# Pairing a strand and placing a helix on a phage head morphogenesis protein

The edge of a β-strand poses an awkward chemical problem: its backbone amides and carbonyls give up water profitably only when a partner meets them with the right geometry. On this target, a phage head morphogenesis domain-containing protein, such an edge lay beside a nonpolar patch bordered by charged residues, so a binder had both kinds of surface to accommodate.

Target sequence: MEITLESIAPNASLTKWYREQMQGMMDEMRSDLIQDVVKPMRSEIAMDGILDWMGHVIDGLVSRWQDRLDKLSTQVAQEVVGKAKTNYDKRLLGILRKRGFTVNFRPTKYMEDQAQIALGENVALIKSIGNEYLDKVRSAVWRSVKNGYDVESLIKQLKEIDGVTDRRAKNIAKDQTAKLNQAFENARAEELGITEAYWLHSHAGKTFRQSHVKANGTRFNIKEGLFLDGKWTNTGIEINCRCRKKLIIEIPESMA

Starting minibinder, 64 residues: DDDDDIRKVIEFEAEEDDDDIYLVKAVATKNGKIIFERSIEQRMTMKEAFQLALAFMAELMKWR

Modelled complex:
């Protein structure tokens, strides 16, 4: 006899929180830039050595923000990974309880290894988006200097940079919480001896791959995945993939 | 065809002090009274414990 478990989606509040942490980091950097560069640029028109002063201010901002990035990337990544693990287990326990199983999961090396892999990946992603912001801001400031200290053009460029990095933060948060969800699901499936699932395509995204839509309802081996678009893939592996799976539990017919 | 309340519960959990010891327990109750109960506590892996829990589920499914 076969039981199909309902799929487990990423926690939407965690996704939102993760995005907001990255946005808040960049908002703080922007606030410092406005205070230390934009405001003085408007009021220091005839200052001797303005280029040297700008260079020192920008270098100081970049150094301070890079120090903040090192600390915040670890803290935020640890929180999102830990909460994703806890949220997954809580949801799995609830689903199993509906099927008559009262289960207490314990910490395992396998789950902790998955958490450590994800921690490293998310630290790198947070540092990457923060450094992208810094690089774009630095370029925008020097472009403004080259154009005769055009403050209004600088402000316009800062708004464009905010738009780009806000979109990237949103994508990282969605993609990474989906990947975390699948990584912890795969780890628990391995620990429980669950080997097969049904592919579930979620139609919630703006864009989606037609091969993944057609894969909906396909039974597959969790370790193997599916061969789609000329390559082996799995639920939640590809960038912006929101596909999930429904784990299959096989109940023995008789113990004899 | 009475309104009998039959509940079927399976538990499996690692012992708090030893990750290699699992309790797997199956209980069926009828109108709040236990009509079937089986319990195994021994050294096994999480995979083995879950497979045992599934075997107990197969036994519980025989009760109406």
């Amino acid at each position: 006899m076969e039981i199909t478990l309902e799929s487990i989606a990423p926690n939407a509040s965690l996704t939102k929180w993760y995005r907001e942490q990255m946005q808040g980091m960049m908002d703080e950097m922007r606030s410092d830039l406005i205070q230390d560069v934009v405001k003085p640029m408007r009021s220091e028109i005839a200052m001797d050595g303005i280029l040297d002063w700008m260079g020192h201010v920008i270098d100081g901002l970049v150094s301070r923000w890079q120090d903040r990035l090192d600390k915040l990337s670890t803290q935020v990544a640890q929180e999102v990974v830990g909460k994703a693990k806890t949220n997954y287990d809580k949801r799995l326990l609830g689903i199993l309880r509906k099927r008559g199983f009262t289960v207490n999961f314990r910490p395992t090396k396998y789950m902790e290894d998955q958490a450590q892999i994800a921690l490293g990946e998310n630290v790198a992603l947070i540092k990457s988006i923060g450094n992208e912001y810094l690089d774009k801001v630095r370029s925008a400031v020097w472009r403004s200097v080259k154009n005769g200290y055009d403050v209004e053009s600088l402000i316009k460029q800062l708004k464009e940079i905010d738009g780009v990095t806000d979109r990237r933060a949103k994508n990282i948060a969605k993609d990474q919480t989906a990947k975390l969800n699948q990584a912890f699901e795969n780890a628990r499936a391995e620990e429980l001896g669950i080997t097969e699932a049904y592919w579930l395509h979620s139609h919630a995204g703006k864009t989606f791959r037609q091969s993944h839509v057609k894969a909906n309802g396909t039974r597959f081996n969790i370790k193997e995945g599916l061969f789609l678009d000329g390559k082996w893939t799995n639920t939640g592996i590809e960038i912006n993939c929101r596909c999930r799976k429904k784990l299959i539990i096989e109940i023995p017919e008789s113990m004899a | 065809d009475d309104d009998d309340d039959i509940r079927k519960v399976i538990e499996f959990e690692a012992e708090e002090d030893d990750d290699d010891i699992y309790l797997v327990k199956a209980v069926a109750t009828k109108n709040g009274k236990i009509i079937f109960e089986r319990s195994i506590e021994q050294r096994m892996t999480m995979k083995e414990a879950f497979q045992l829990a599934l075997a107990f589920m197969a036994e519980l499914m025989k009760w109406r």

The binder's first strand ran along target residues G100 to R106, while its helix lay across target F101, L192, I249 and I251. Every structure here, and every gain, loss or tie in binding, was estimated by computation rather than measured.

Each mutant was made from the best design so far, called the reference, and compared with it. All substitutions were in the binder. Residues numbered 100 or higher belong to the target, as does M1; all others are the binder's.

## 1. A55Y

A55, in the binder's helix, only grazed target P252. With tyrosine there, computed binding stayed about level, and the starting design remained the reference. The ring rested against P252, while binder L54 gained contact with P252 and A58 with S254. These additions at the rim apparently contributed little.

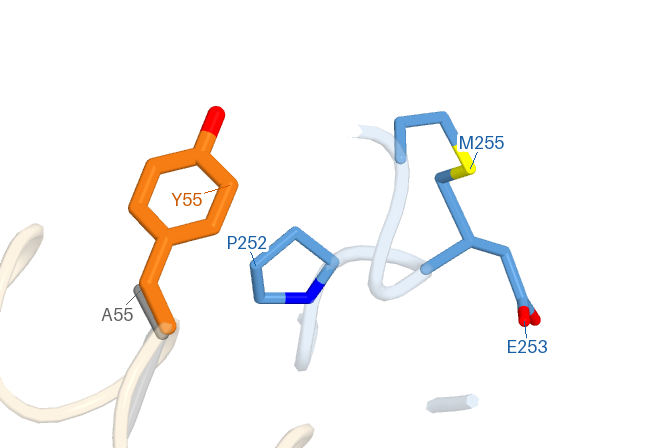
A55Y near target P252, E253 and M255, with the old side chain gray, the new one orange and target residues blue. Throughout, dashed lines are the polar contacts of just the one model drawn; the text counts only contacts that most of the models share.

## 2. M61N

Near the end of the helix, M61 lay against target M1 and I251. The asparagine mutant came out about even in the prediction and was not kept. Its shorter, polar side chain scarcely reached either partner, suggesting that this nonpolar contact was dispensable.

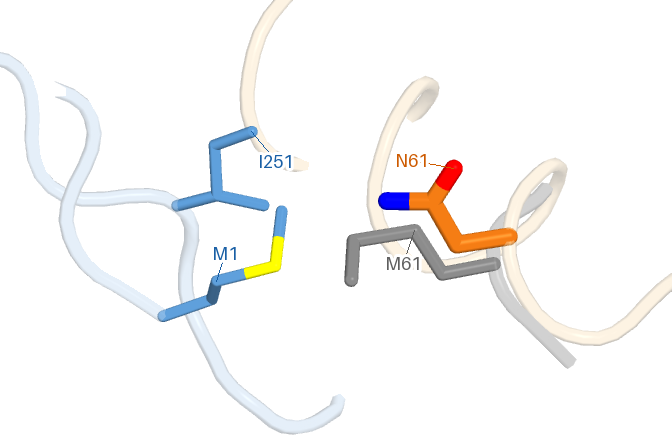
M61N beside target M1 and I251.

## 3. M46K

At the helix's other end, M46 nestled against target F105, E191 and L192. Computed binding went down with lysine, and the reference stood. The mutant could not be placed reliably on the target. A plausible cause was the cost of taking a charged group out of water beside F105 and L192, even with acidic E191 nearby.

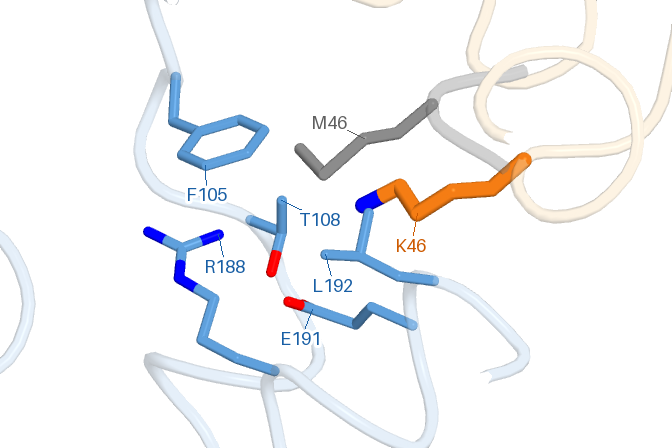
M46K among target F105, T108, R188, E191 and L192.

## 4. E16W+A58P

Binder loop residue E16 made a backbone hydrogen bond to target R106, and helical A58 brushed I251 and P252. This mutant came out behind in the prediction and was dropped. No trustworthy arrangement of the complex emerged. Proline lacks the amide hydrogen that a helix uses, making it a natural suspect, but its effect could not be separated from the tryptophan's.

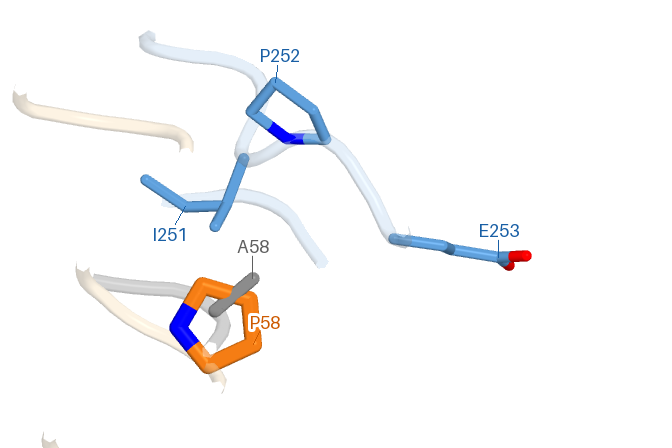
A58P near target I251, P252 and E253.

## 5. E15Q+F50H

E15, in the same loop, also made a backbone hydrogen bond to target R106, while helical F50 sat against L192, I194 and I249. The mutant was predicted to bind far more weakly and was discarded. Its position on the target was uncertain. Putting polar histidine among aliphatic side chains may have been costly, although E15Q could have contributed.

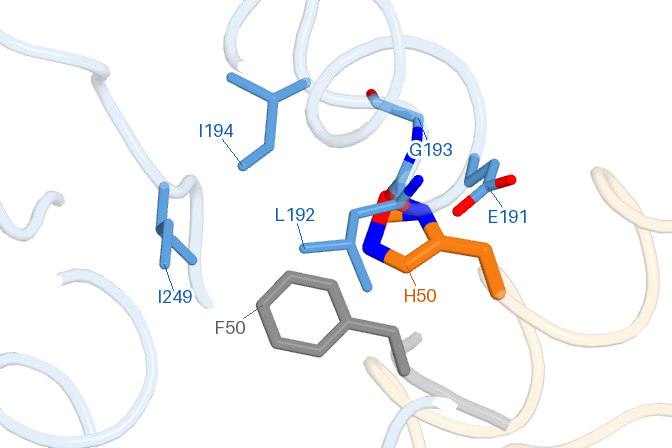
F50H with target E191, L192, G193, I194 and I249.

## 6. M46L

Here leucine replaced the methionine that touched target F105, E191 and L192. Computed binding hardly moved, so the reference was unchanged. Leucine retained only the L192 contact. Set beside the lysine mutant, this suggested that nonpolar character mattered more than methionine's full reach.

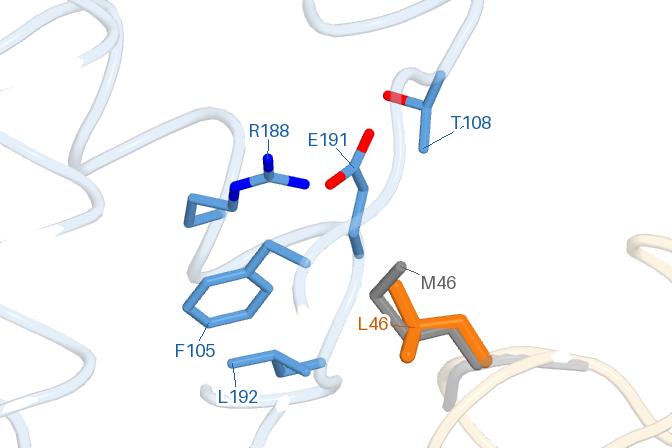
M46L surrounded by target F105, T108, R188, E191 and L192.

## 7. F12V

F12, in the binder's first strand, paired its backbone with target T102 and laid its ring against V103 and L192. With valine, computed binding went up, and this mutant became the reference.

V12 kept the T102 pairing and the V103 contact, and added backbone pairing with N104. In the helix, M46 reached V103, F50 reached F101, and K47 formed a salt bridge with E190. Lost were the E11 contact with T102, the M46 contact with E191 and the E16 hydrogen bond to R106. Valine's β-branched shape favors strands, and its smaller size probably let both strand and helix settle against the target.

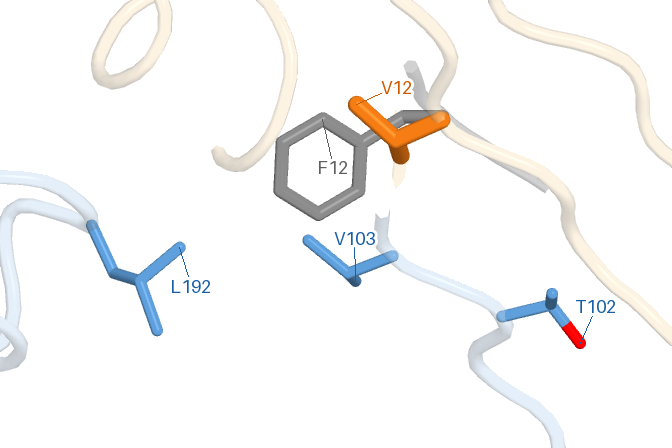
F12V beside target T102, V103 and L192.

## 8. V12H+A14Q

V12 paired with target T102 and N104 and touched V103; farther along the strand, A14 leaned on R106. The double mutant was predicted to bind more weakly, leaving F12V as the reference.

Both new residues preserved those contacts. Elsewhere, M46 lost V103 and L54 lost I251, while K47, M61 and K62 gained contacts with L192, I251 and M255, respectively. The larger side chains may have nudged the helix, but the contacts did not clearly explain the decline or assign it to either substitution.

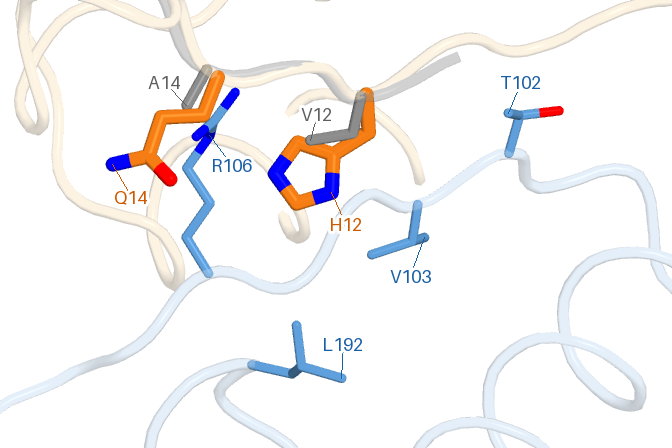
V12H+A14Q with target T102, V103, R106 and L192.

## 9. M46F+M61L

In the reference, M46 touched target V103, F105 and L192, and M61 touched M1. Replacing both sent computed binding down, and neither substitution was retained. F46 kept its predecessor's partners and added E191, L61 still met M1, and F50 lost I194. A rigid ring may have fitted position 46 less comfortably, though the contacts offered little explanation and neither change was tested alone.

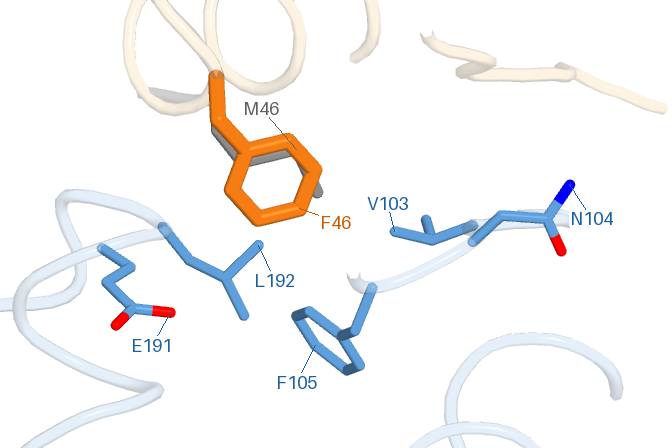
M46F against target V103, N104, F105, E191 and L192.

## 10. L54A

Midway along the helix, L54 rested on target F101, I249 and I251. The prediction put the alanine mutant roughly level with the reference, which stayed in place.

A54 made only glancing contacts with these residues, E250 and P252. M46 lost V103, and the hydrogen bonds from Q51 to L192 and A58 to S254 disappeared. Meanwhile D19 met R106, M46 met E191 and M57 met G100. Such adjustments may have offset the missing bulk.

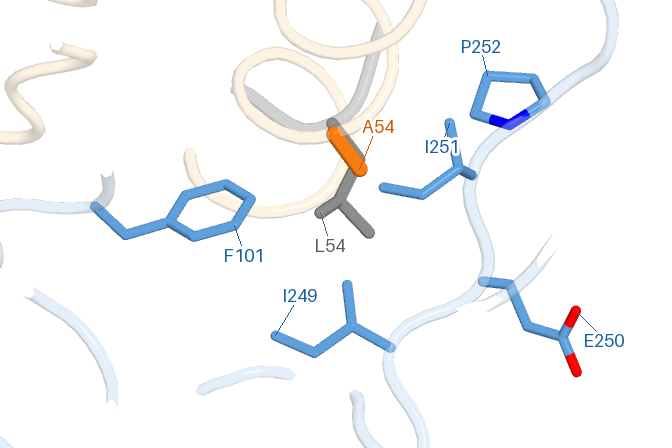
L54A facing target F101, I249, E250, I251 and P252.

## 11. L54G

The same leucine, in contact with target F101, I249 and I251, was next changed to glycine. This mutant came out behind in the prediction and was set aside.

G54 just skimmed F101, I251 and P252. A14 lost R106, M46 lost V103 and Q51 lost its bond to L192, while A55 gained M255 and M57 gained G100. Since alanine had been tolerated, a likely reason was glycine's flexibility, which destabilizes helices, perhaps compounded by removing the last side-chain carbon.

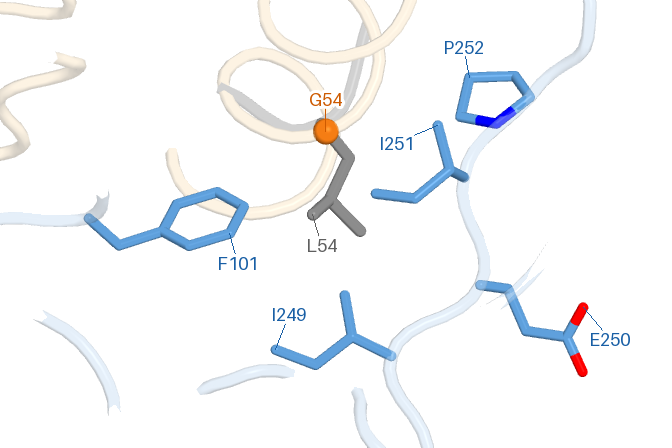
L54G opposite target F101, I249, E250, I251 and P252.

## 12. I10V

Strand residue I10 formed backbone hydrogen bonds with target G100 and T102 and touched F101. The valine mutant was predicted to bind more tightly and took over as the reference, carrying F12V with it.

V10 kept all these interactions, while helical M57 gained contact with G100 and M61 with I251. Trimming a methylene group while preserving β-branching may have given the helix room to approach.

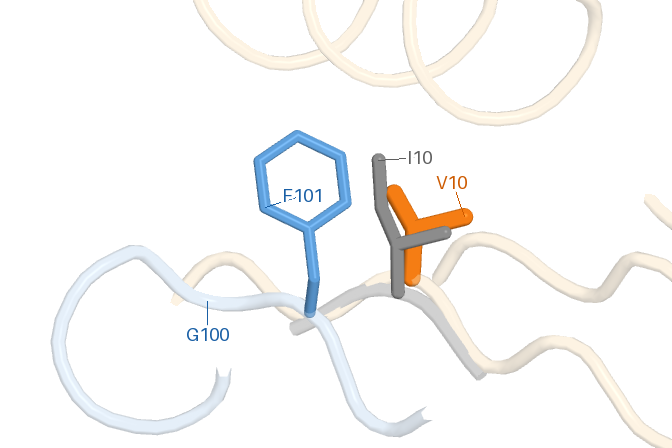
I10V next to target G100 and F101.

## 13. E11T+E13D

These strand glutamates had only slight contact with the target, E11 with T102 and E13 with N104. Computed binding went up, and both substitutions joined the reference.

T11 now sat against T102, and D13 both touched N104 and hydrogen-bonded to it. Threonine suits strands, and aspartate holds its carboxylate on a shorter, less mobile arm than glutamate. Either feature could have helped, since they arrived together.

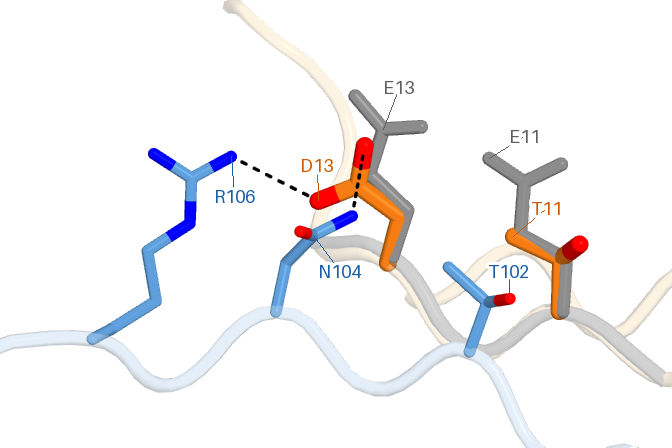
E11T+E13D across from target T102, N104 and R106.

## 14. A55Y

In the updated reference, A55 still made only marginal contact with target P252. Tyrosine left computed binding essentially unchanged and was not carried forward. Its ring again lay on P252, supporting the view that extra bulk at this edge offered little.

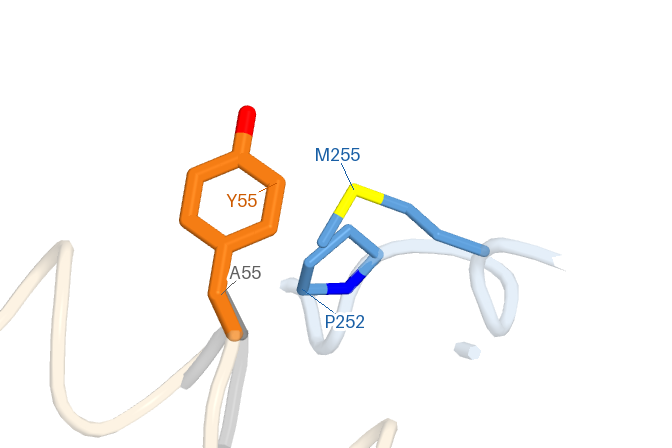
A55Y alongside target P252 and M255.

## 15. V12D+L54I

V12 paired with target T102 and N104 and touched V103, while L54 now contacted F101. The mutant came out far behind in the prediction, and the reference held.

D12 made a hydrogen bond to N104 but lost the backbone pairing. V10 also came unpaired from G100 and T102, and T11 left T102, while binder D19, I21 and Y22 met R106. I54 touched F101, I249 and I251. A charged, poor strand former facing V103 could explain the disruption, although L54I was never tested separately.

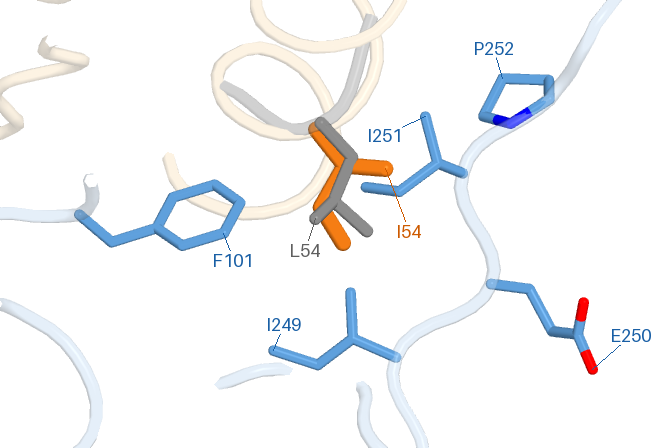
L54I near target F101, I249, E250, I251 and P252.

## 16. V12H

Histidine alone replaced V12, the partner of target T102, V103 and N104. Computed binding went down sharply, and the mutant was not adopted.

H12 lay against R106 instead. V10 lost its backbone pairing, T11 lost T102, and V9 paired with T102, indicating that the strand had slipped out of register; K47 also gained contact with L192. A bulky, polar ring probably suited the space beside V103 poorly. Histidine had kept the register in mutant 8, on a different background, so slippage was not its inevitable consequence.

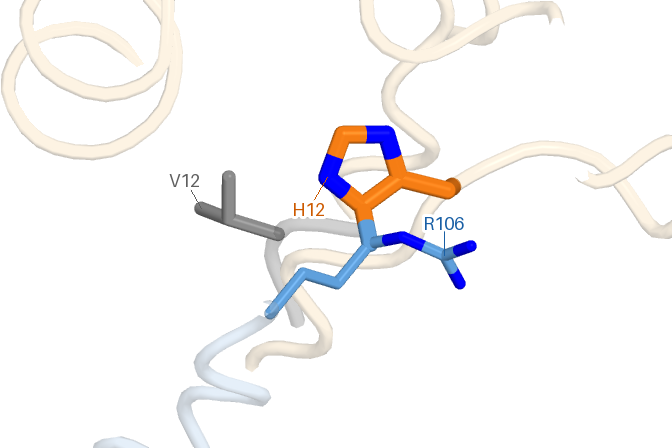
V12H with target R106, showing the old binder laid onto the new pose.

## What this target wants from a binder

The best design was mutant 13, which carried I10V+E11T+F12V+E13D and was predicted to bind far more tightly than the start.

Final sequence: DDDDDIRKVVTVDAEEDDDDIYLVKAVATKNGKIIFERSIEQRMTMKEAFQLALAFMAELMKWR

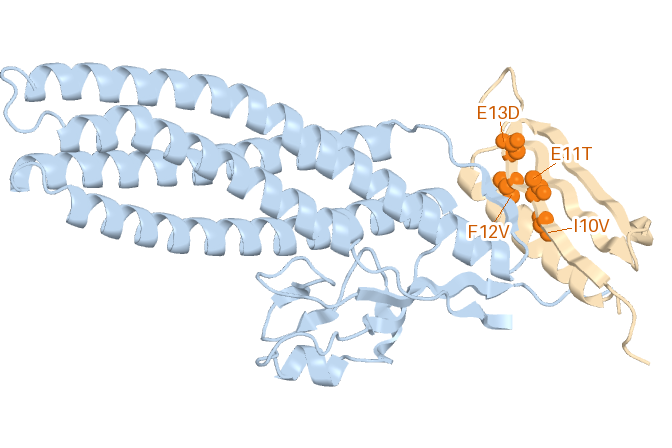
The whole final complex, with the target pale blue, the binder pale orange and side chains that differ from the start as orange spheres.

The predictions favored a binder strand paired in register with target G100, T102 and N104. Compact, β-branched valine suited positions 10 and 12, facing F101 and V103. Threonine at 11 and aspartate at 13, favored as a pair, met T102 and N104, and A14 rested against R106.

The favored helix presented a largely nonpolar face: methionine or leucine at 46 near L192, phenylalanine at 50 against F101, V103 and L192, and A53, L54 and M57 around F101. At its border, K47 formed a salt bridge with E190 and a backbone hydrogen bond with E191. Position 54 tolerated alanine and 61 tolerated asparagine, while tyrosine at 55 brought no clear gain.

The predictions argued against histidine at 12, lysine at 46 and glycine at 54. Aspartate at 12, phenylalanine at 46, histidine at 50 and proline at 58 also warranted caution, though each appeared only alongside another substitution.